Biochemist: How does a small helical protein grip a surface where leucines and aromatic rings lie among charged side chains? It has to cover the greasy parts without stranding a charge away from water. The target is an Imm1 family immunity protein from an unclassified Crossiella, and the design is a 67-residue minibinder.

Target sequence: MTETVVSVLVGNRLRYARQPSEVEALIAELLTPGAAVVQWFVSDREASTGADGRERYYPDTRLLTSVGEDGVVAAVSYLARKSAVPPKGVLVDSLAAQPTPEPVELMFDRESRSTFRADSAVPIAAVAEAAREFCRTGGQQPTAVLWQPGQHI

Starting design: MTLEELIEEFKEDFEKDEEGKKFYEKMIAKELKNIKTKKELIDFILAKMFKFLNMREFGISVDELDQ

Structure prediction before any mutation:
């Protein structure tokens, strides 16, 4: 049986989950108002720089989630390198079916101050379902939201 | 291995070409003073290697990060 490892990167700290209940706990904790930008990875082993004697390994899909301060909307970005999705990979951001006119800042990366487009704002519940789907499928692009070409890495 | 020795090994992992040298200088070098433990360093380097690999995959240069 292939083991599934979910990794989350918050700021510069990594956490891992293996059991479905642990994944649900991370979703409940990390998809909340005021939470930091979260990057999610899923694979059959932990990422490794090689510094601990394990073989170097970097997952080839990523989900990135950002929750608005109002706790109503969030945004999500999906990336797959061409090893996961031939021939060119995938880089997409959420696209709202019914964009709200109210501006809510959705941070993509604090250091570069990049943000999601306003029409990437979708209900937070849809982003949570996208995160569940990403983890459950082993890193496939979620269907819980509509997608548009992504702007940031 | 000391923290400083490990930092030098990771630097070599990035600096295999000119783009990697630029990435290291822009995204890594200034932040190292804030890192106190090997665990903090390893997590930081994982985060930066993910970004670097993804930038390379999609043809995003370090110069394009200066908007």
């Amino acid at each position: 049986m292939t083991e599934t490892v979910v990794s989350v990167l918050v700021g510069n700290r990594l956490r891992y989950a293996r059991q479905p209940s642990e994944v649900e706990a991370l979703i409940a904790e990390l998809l909340t108002p005021g939470a930091a930008v979260v990057q999610w990875f899923v694979s059959d082993r932990e990422a490794s720089t090689g510094a601990d004697g394990r073989e170097r390994y970097y997952p080839d899909t990523r989900l990135l989630t950002s929750v608005g301060e109002d706790g109503v909307v969030a945004a999500v970005s999906y990336l797959a390198r061409k090893s996961a999705v031939p021939p060119k990979g995938v880089l997409v951001d959420s696209l709202a079916a019914q964009p709200t006119p109210e501006p809510v800042e959705l941070m993509f990366d604090r250091e570069s101050r990049s943000t999601f487009r306003a029409d990437s704002a979708v209900p937070i519940a849809a982003v949570a379902e996208a995160a569940r789907e990403f983890c459950r499928t082993g890193g496939q692009q979620p269907t819980a939201v509509l997608w548009q070409p992504g702007q940031h890495i | 291995m000391t923290l400083e020795e490990l930092i030098e090994e990771f630097k070599e992992d990035f600096e295999k070409d000119e783009e990697g040298k630029k990435f290291y200088e822009k995204m890594i070098a200034k932040e190292l003073k804030n890192i106190k433990t090997k665990k903090e360093l390893i997590d930081f380097i994982l985060a930066k290697m993910f970004k670097f690999l993804n930038m390379r995959e999609f043809g995003i240069s370090v110069d394009e990060l200066d908007q």

Structural biologist: The binder mainly uses helix 3, laying L46, F50 and F58 against the target's strands and loops, while its K48 and K51 pair with target carboxylates. All structures here are computed, and each change in binding is a prediction model's assessment of the interface, not a measurement.

Biochemist: Each step mutates the working design, the best one so far. What comes of F50->Y, in helix 3?

Structural biologist: Predicted binding is about the same, so F50 stays. Either ring rests against target F41, Y58 and P59. Tyrosine also reaches target R62 and hydrogen-bonds to the P59 backbone, but that may only repay the cost of taking its hydroxyl out of water.

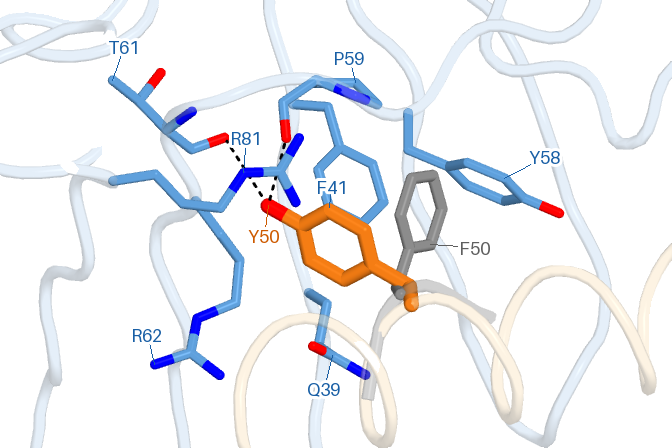
F50->Y near target F41, Y58, P59 and R62, with the old side chain gray, the new one orange and target residues blue. The close-ups each come from a single predicted structure, whose polar contacts are dashed; the text follows the consensus of the predictions, so the two can differ.

Biochemist: And I42->Y, earlier in that helix?

Structural biologist: That makes a better predicted binder, which becomes the working design. Isoleucine meets only target A51. The longer tyrosine keeps that contact and hydrogen-bonds to target D52, so it seems suited to a loop with both nonpolar and acidic groups. Contacts also shift elsewhere, with binder I45 meeting target T49, so the new bond may not be the whole reason.

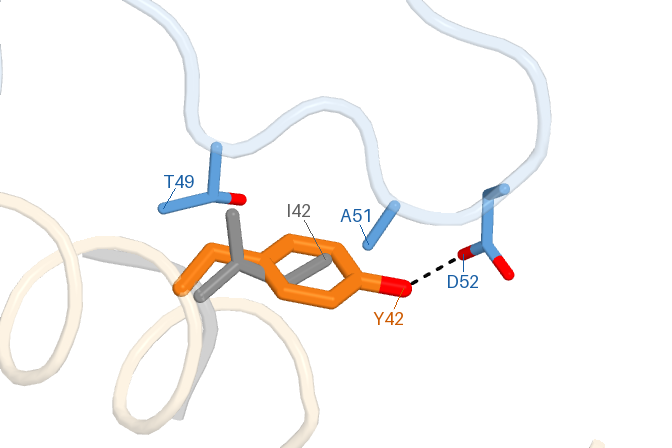
I42->Y beside target T49, A51 and D52.

Biochemist: What does D13->N do in helix 1?

Structural biologist: It gives a poorer predicted binder, and D13 is kept. Aspartate forms a salt bridge with target R56, whereas asparagine, similar in shape but neutral, only grazes it. Losing the charge pair may be the cost in this design, although several binder contacts with target I153 disappear too.

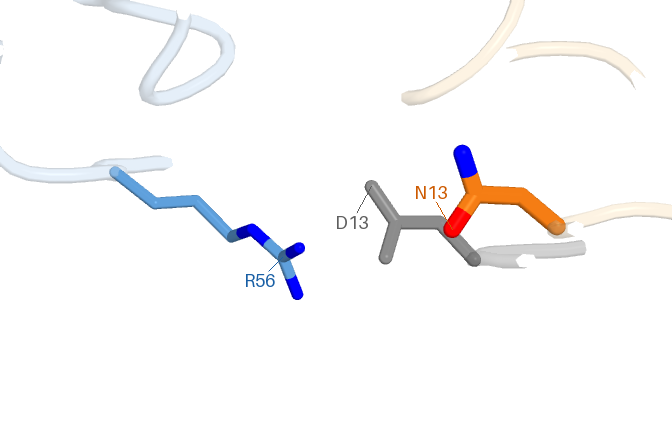
D13->N beside target R56.

Biochemist: Back in helix 3, how does F50->R fare?

Structural biologist: The variant is a far poorer predicted binder and is dropped. In the working design, F50 sits among target L9, F41, A47, Y58 and P59. With arginine, the binder cannot be placed reliably, so there are no new contacts to interpret. Presumably a positive charge is costly in this nonpolar patch, especially with target R62 and R81 nearby.

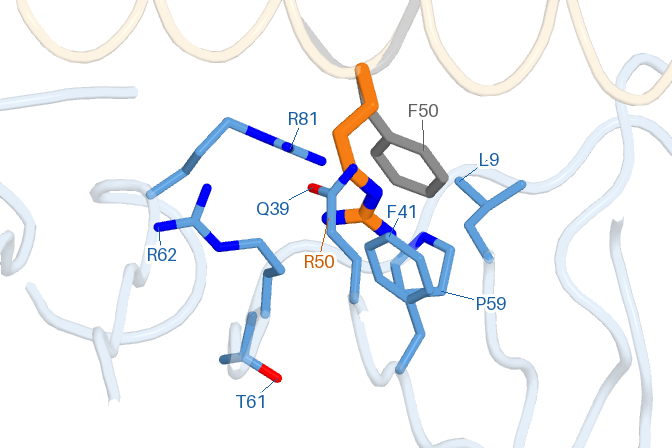
F50->R, overlaid on the earlier design's pose, near target L9, F41, P59, R62 and R81.

Biochemist: What about K39->I, near the start of helix 3?

Structural biologist: It is a poorer predicted binder, so lysine remains. K39 donates a hydrogen bond to the backbone of target L14. Isoleucine's side chain has no donor and merely brushes target R13, which plausibly leaves this end of the helix less well held.

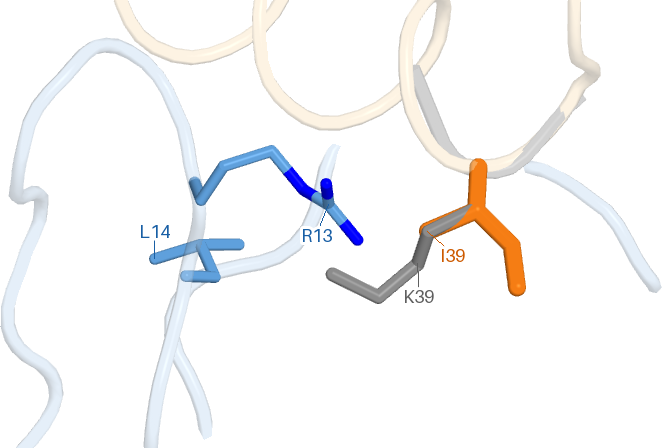
K39->I beside target R13 and L14.

Biochemist: And F58->L, at the other end of that helix?

Structural biologist: A much poorer predicted binder results, and F58 stays. The ring lies against target L79, V90 and L91. Leucine keeps L79 and L91 but trades V90 for target G89. Farther away, binder Y42 and D43 lose their hydrogen bonds to the target. I infer that the broad ring helps seat the whole helix in a way the smaller leucine cannot.

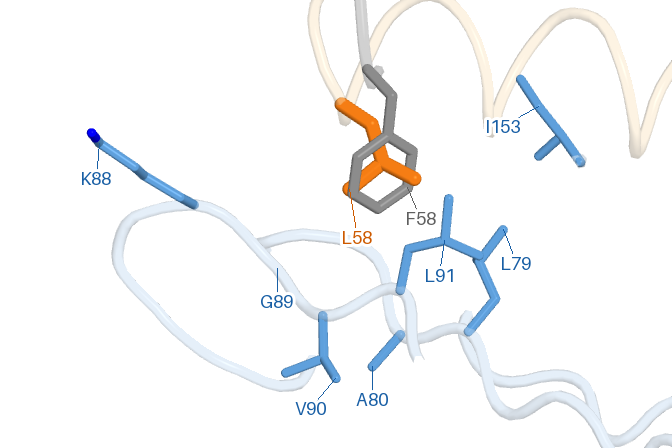
F58->L among target L79, G89, V90 and L91.

Biochemist: How does D66->N turn out, in the binder's tail?

Structural biologist: It is an equivalent predicted binder, so the working design is unchanged. Aspartate only skims target S112, and asparagine finds no lasting partner. There seems to be little here to lose.

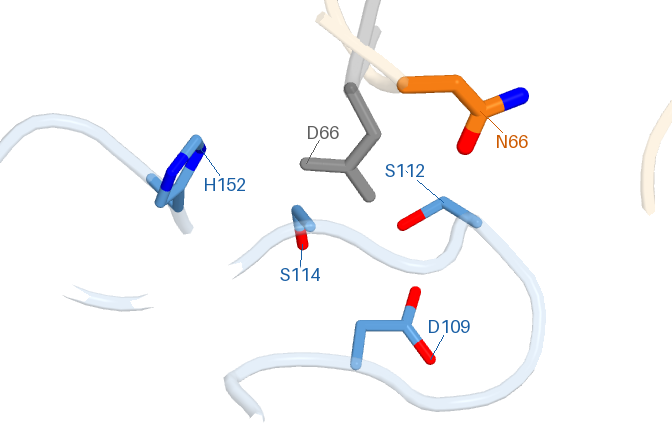
D66->N near target D109, S112, S114 and H152.

Biochemist: E31->R reverses a charge in helix 2. What follows?

Structural biologist: This is a better predicted binder, and R31 is carried forward alongside Y42. Glutamate has no stable contact with the target, while arginine lies against target E111 and forms a salt bridge. A long cation probably suits that acidic loop better than another acid. The gain comes even though binder Y42 lets go of target D52.

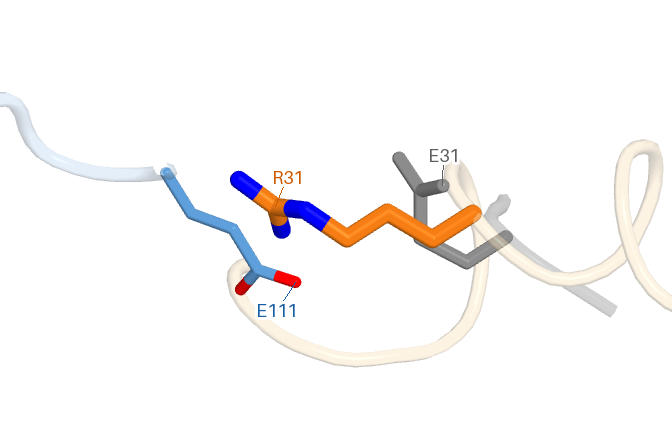
E31->R beside target E111.

Biochemist: And R31->Y at the same position?

Structural biologist: Tyrosine makes a far poorer predicted binder, so R31 stays. The bridge to target E111 vanishes, and the ring finds nothing in its place. In the binder's tail, L65 leaves target I153 and D66 loses a hydrogen bond to target S112, which may add to the damage. Binder Y42 regains target D52, evidently without compensating.

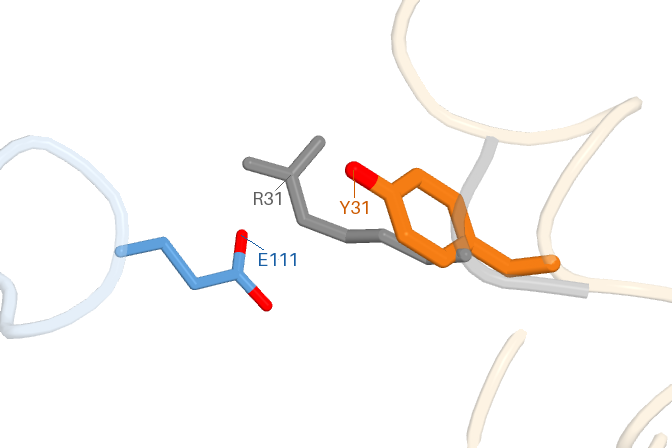
R31->Y beside target E111.

Biochemist: What happens with E57->A, late in helix 3?

Structural biologist: Predicted binding hardly moves, and E57 is retained. Glutamate lies along target R81 and K82 and hydrogen-bonds to the K82 backbone, while alanine keeps only the R81 contact. The lost interactions may be worth little because water competes for the same groups.

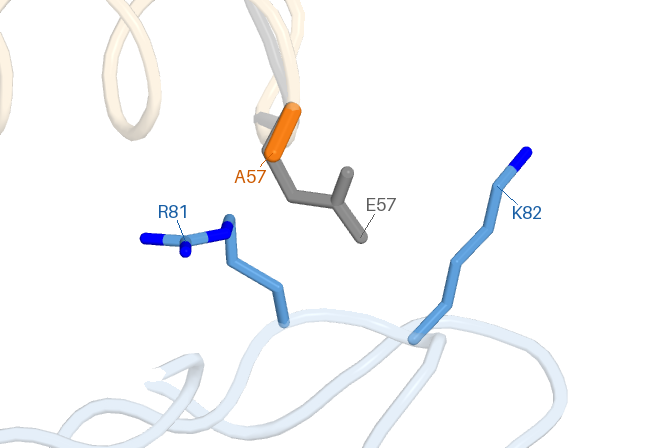
E57->A beside target R81 and K82.

Biochemist: And I60->L, in the loop after that helix?

Structural biologist: It is neither a better nor a poorer predicted binder, so I60 stays. Both isomers touch target I153, suggesting that this nonpolar contact is indifferent to where the side chain branches.

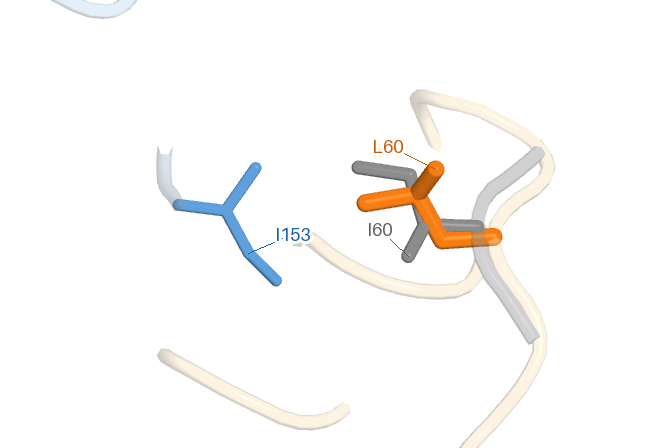
I60->L beside target I153.

Biochemist: What does the step F10->L give, in helix 1?

Structural biologist: It gives a poorer predicted binder and is set aside. Phenylalanine reaches target T49, whereas leucine makes no persistent contact across the interface. The shorter reach is a likely cause.

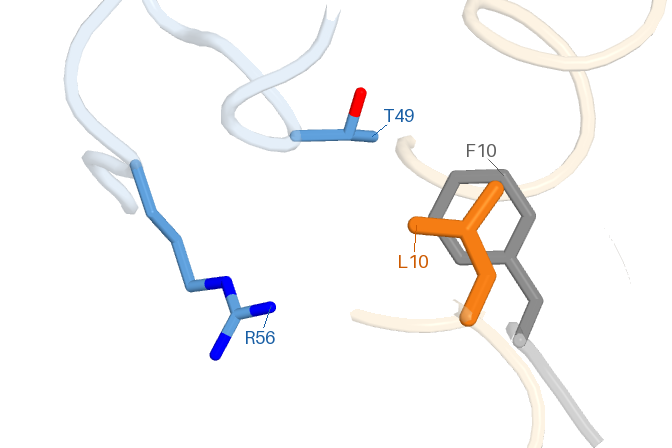
F10->L near target T49 and R56.

Biochemist: How about F50->I, in the middle of helix 3?

Structural biologist: The two are comparable predicted binders, and F50 remains. Isoleucine keeps target F41 but gives up the ring's contacts with target A47, Y58 and P59. Taken with tyrosine and arginine, this suggests that the position needs an uncharged, largely hydrophobic side chain, but not necessarily a ring.

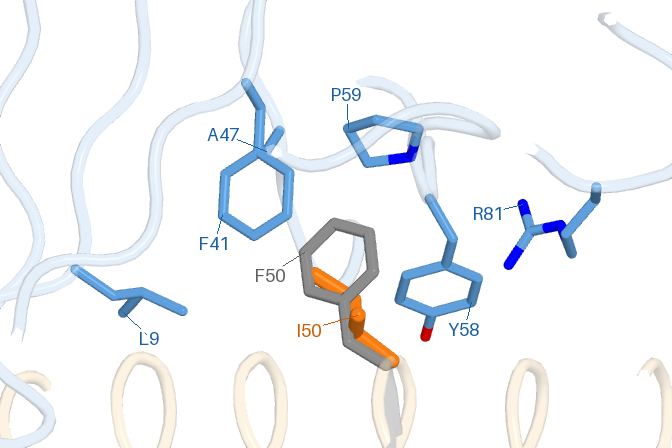
F50->I among target F41, A47, Y58 and P59.

Biochemist: And L46->F, one helical turn earlier?

Structural biologist: Phenylalanine yields a better predicted binder and joins R31 and Y42 in the working design. Leucine contacts target L14, A47, S48, T49 and Y58. The ring gives up T49, keeps the others and extends to target L9, F41 and P59, probably filling the hydrophobic patch more fully. Its neighbor, binder F50, leaves target A47 and Y58 and meets target R62, while binder F10 loses target T49.

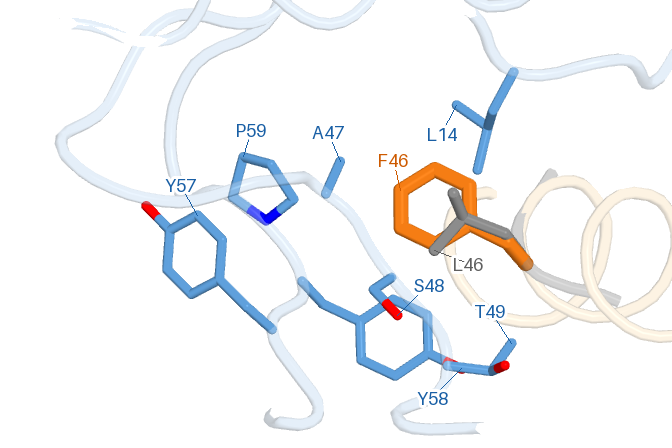
L46->F among target L14, A47, S48, T49, Y58 and P59.

Biochemist: Returning to helix 1, what does D13->T do?

Structural biologist: Predicted binding is essentially level, and D13 is kept. Threonine loses the salt bridge to target R56 and gains no replacement. Since asparagine lost the same bridge and fared worse, the contacts don't explain the difference. The intervening mutations may matter, but the bridge cannot be called essential.

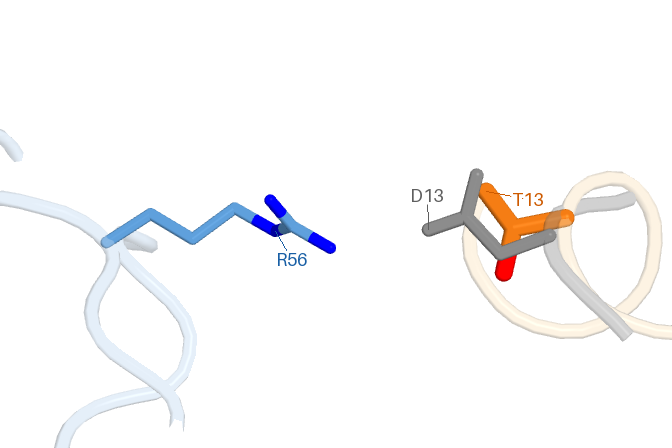
D13->T beside target R56.

Biochemist: What about K39->Y in helix 3?

Structural biologist: It makes a similar predicted binder, so K39 stays. By now lysine only grazes target L14, and tyrosine makes equally faint contact with target D52. The hydrogen bond that isoleucine removed earlier is already absent, which may be why this replacement is tolerated.

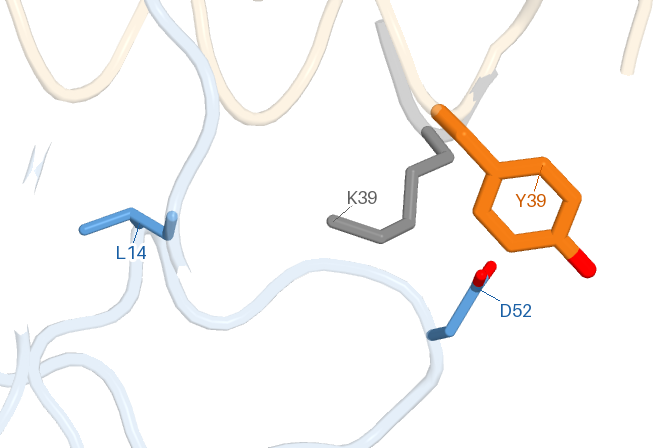
K39->Y near target L14 and D52.

Biochemist: And D66->Y in the tail?

Structural biologist: There is no real change in predicted binding, and D66 remains. Aspartate now touches target S112 and S114 and hydrogen-bonds to S112, but it sits near the negative charge of target D109. Tyrosine just brushes target E111 and S112. Losing a hydrogen bond and relieving a repulsion may roughly cancel.

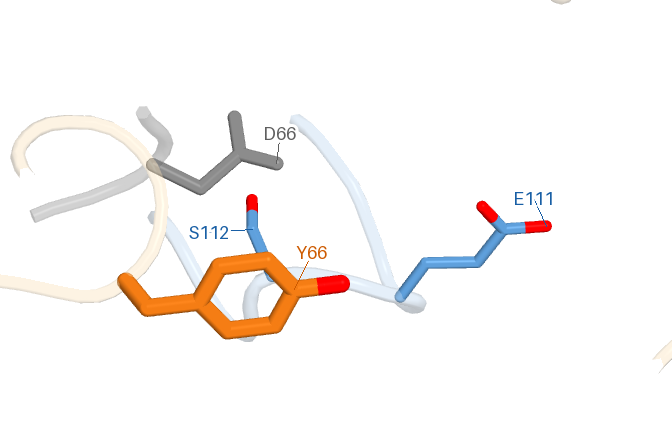
D66->Y near target E111 and S112, with the old binder overlaid on the new pose.

Biochemist: Which design comes out best overall?

Structural biologist: The one carrying E31->R, I42->Y and L46->F. It is a far better predicted binder than the starting design, and its interface is modelled with confidence.

Final design: MTLEELIEEFKEDFEKDEEGKKFYEKMIAKRLKNIKTKKELYDFIFAKMFKFLNMREFGISVDELDQ

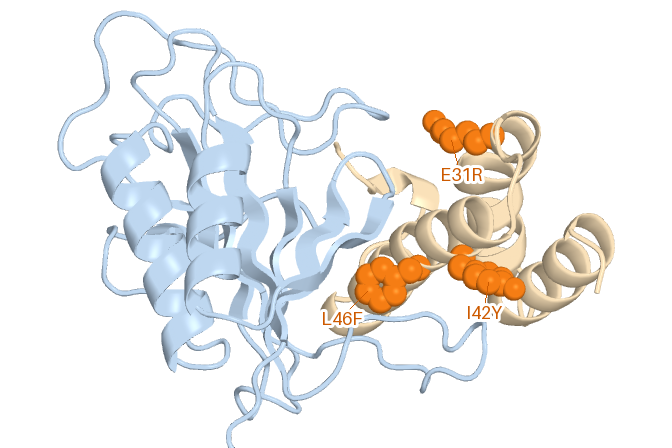
The final complex, with the target pale blue, the binder pale orange and the side chains that differ from the start as orange spheres.

Biochemist: So what does this target want from a binder?

Structural biologist: The predictions favor a helix with large hydrophobic side chains along one face. Phenylalanine is preferred over leucine at binder position 46, against target L9, L14, F41 and Y58, and at position 58, against target L79, V90 and L91. Between them, position 50 accepts phenylalanine, tyrosine or isoleucine, at least alongside binder L46. Around that core, they favor tyrosine at 42, by target A51 and D52, and arginine at 31, facing target E111. Binder K48 and K51 also pair with that acidic loop, though no mutation tests them.

The clearest things to avoid are arginine at binder position 50, leucine at 58 and tyrosine in place of R31. F10->L, D13->N and K39->I also lower predicted binding in the designs where they appear, although positions 13 and 39 tolerate other residues later. The mutations at 57, 60 and 66 make little difference, even where they remove a modelled hydrogen bond.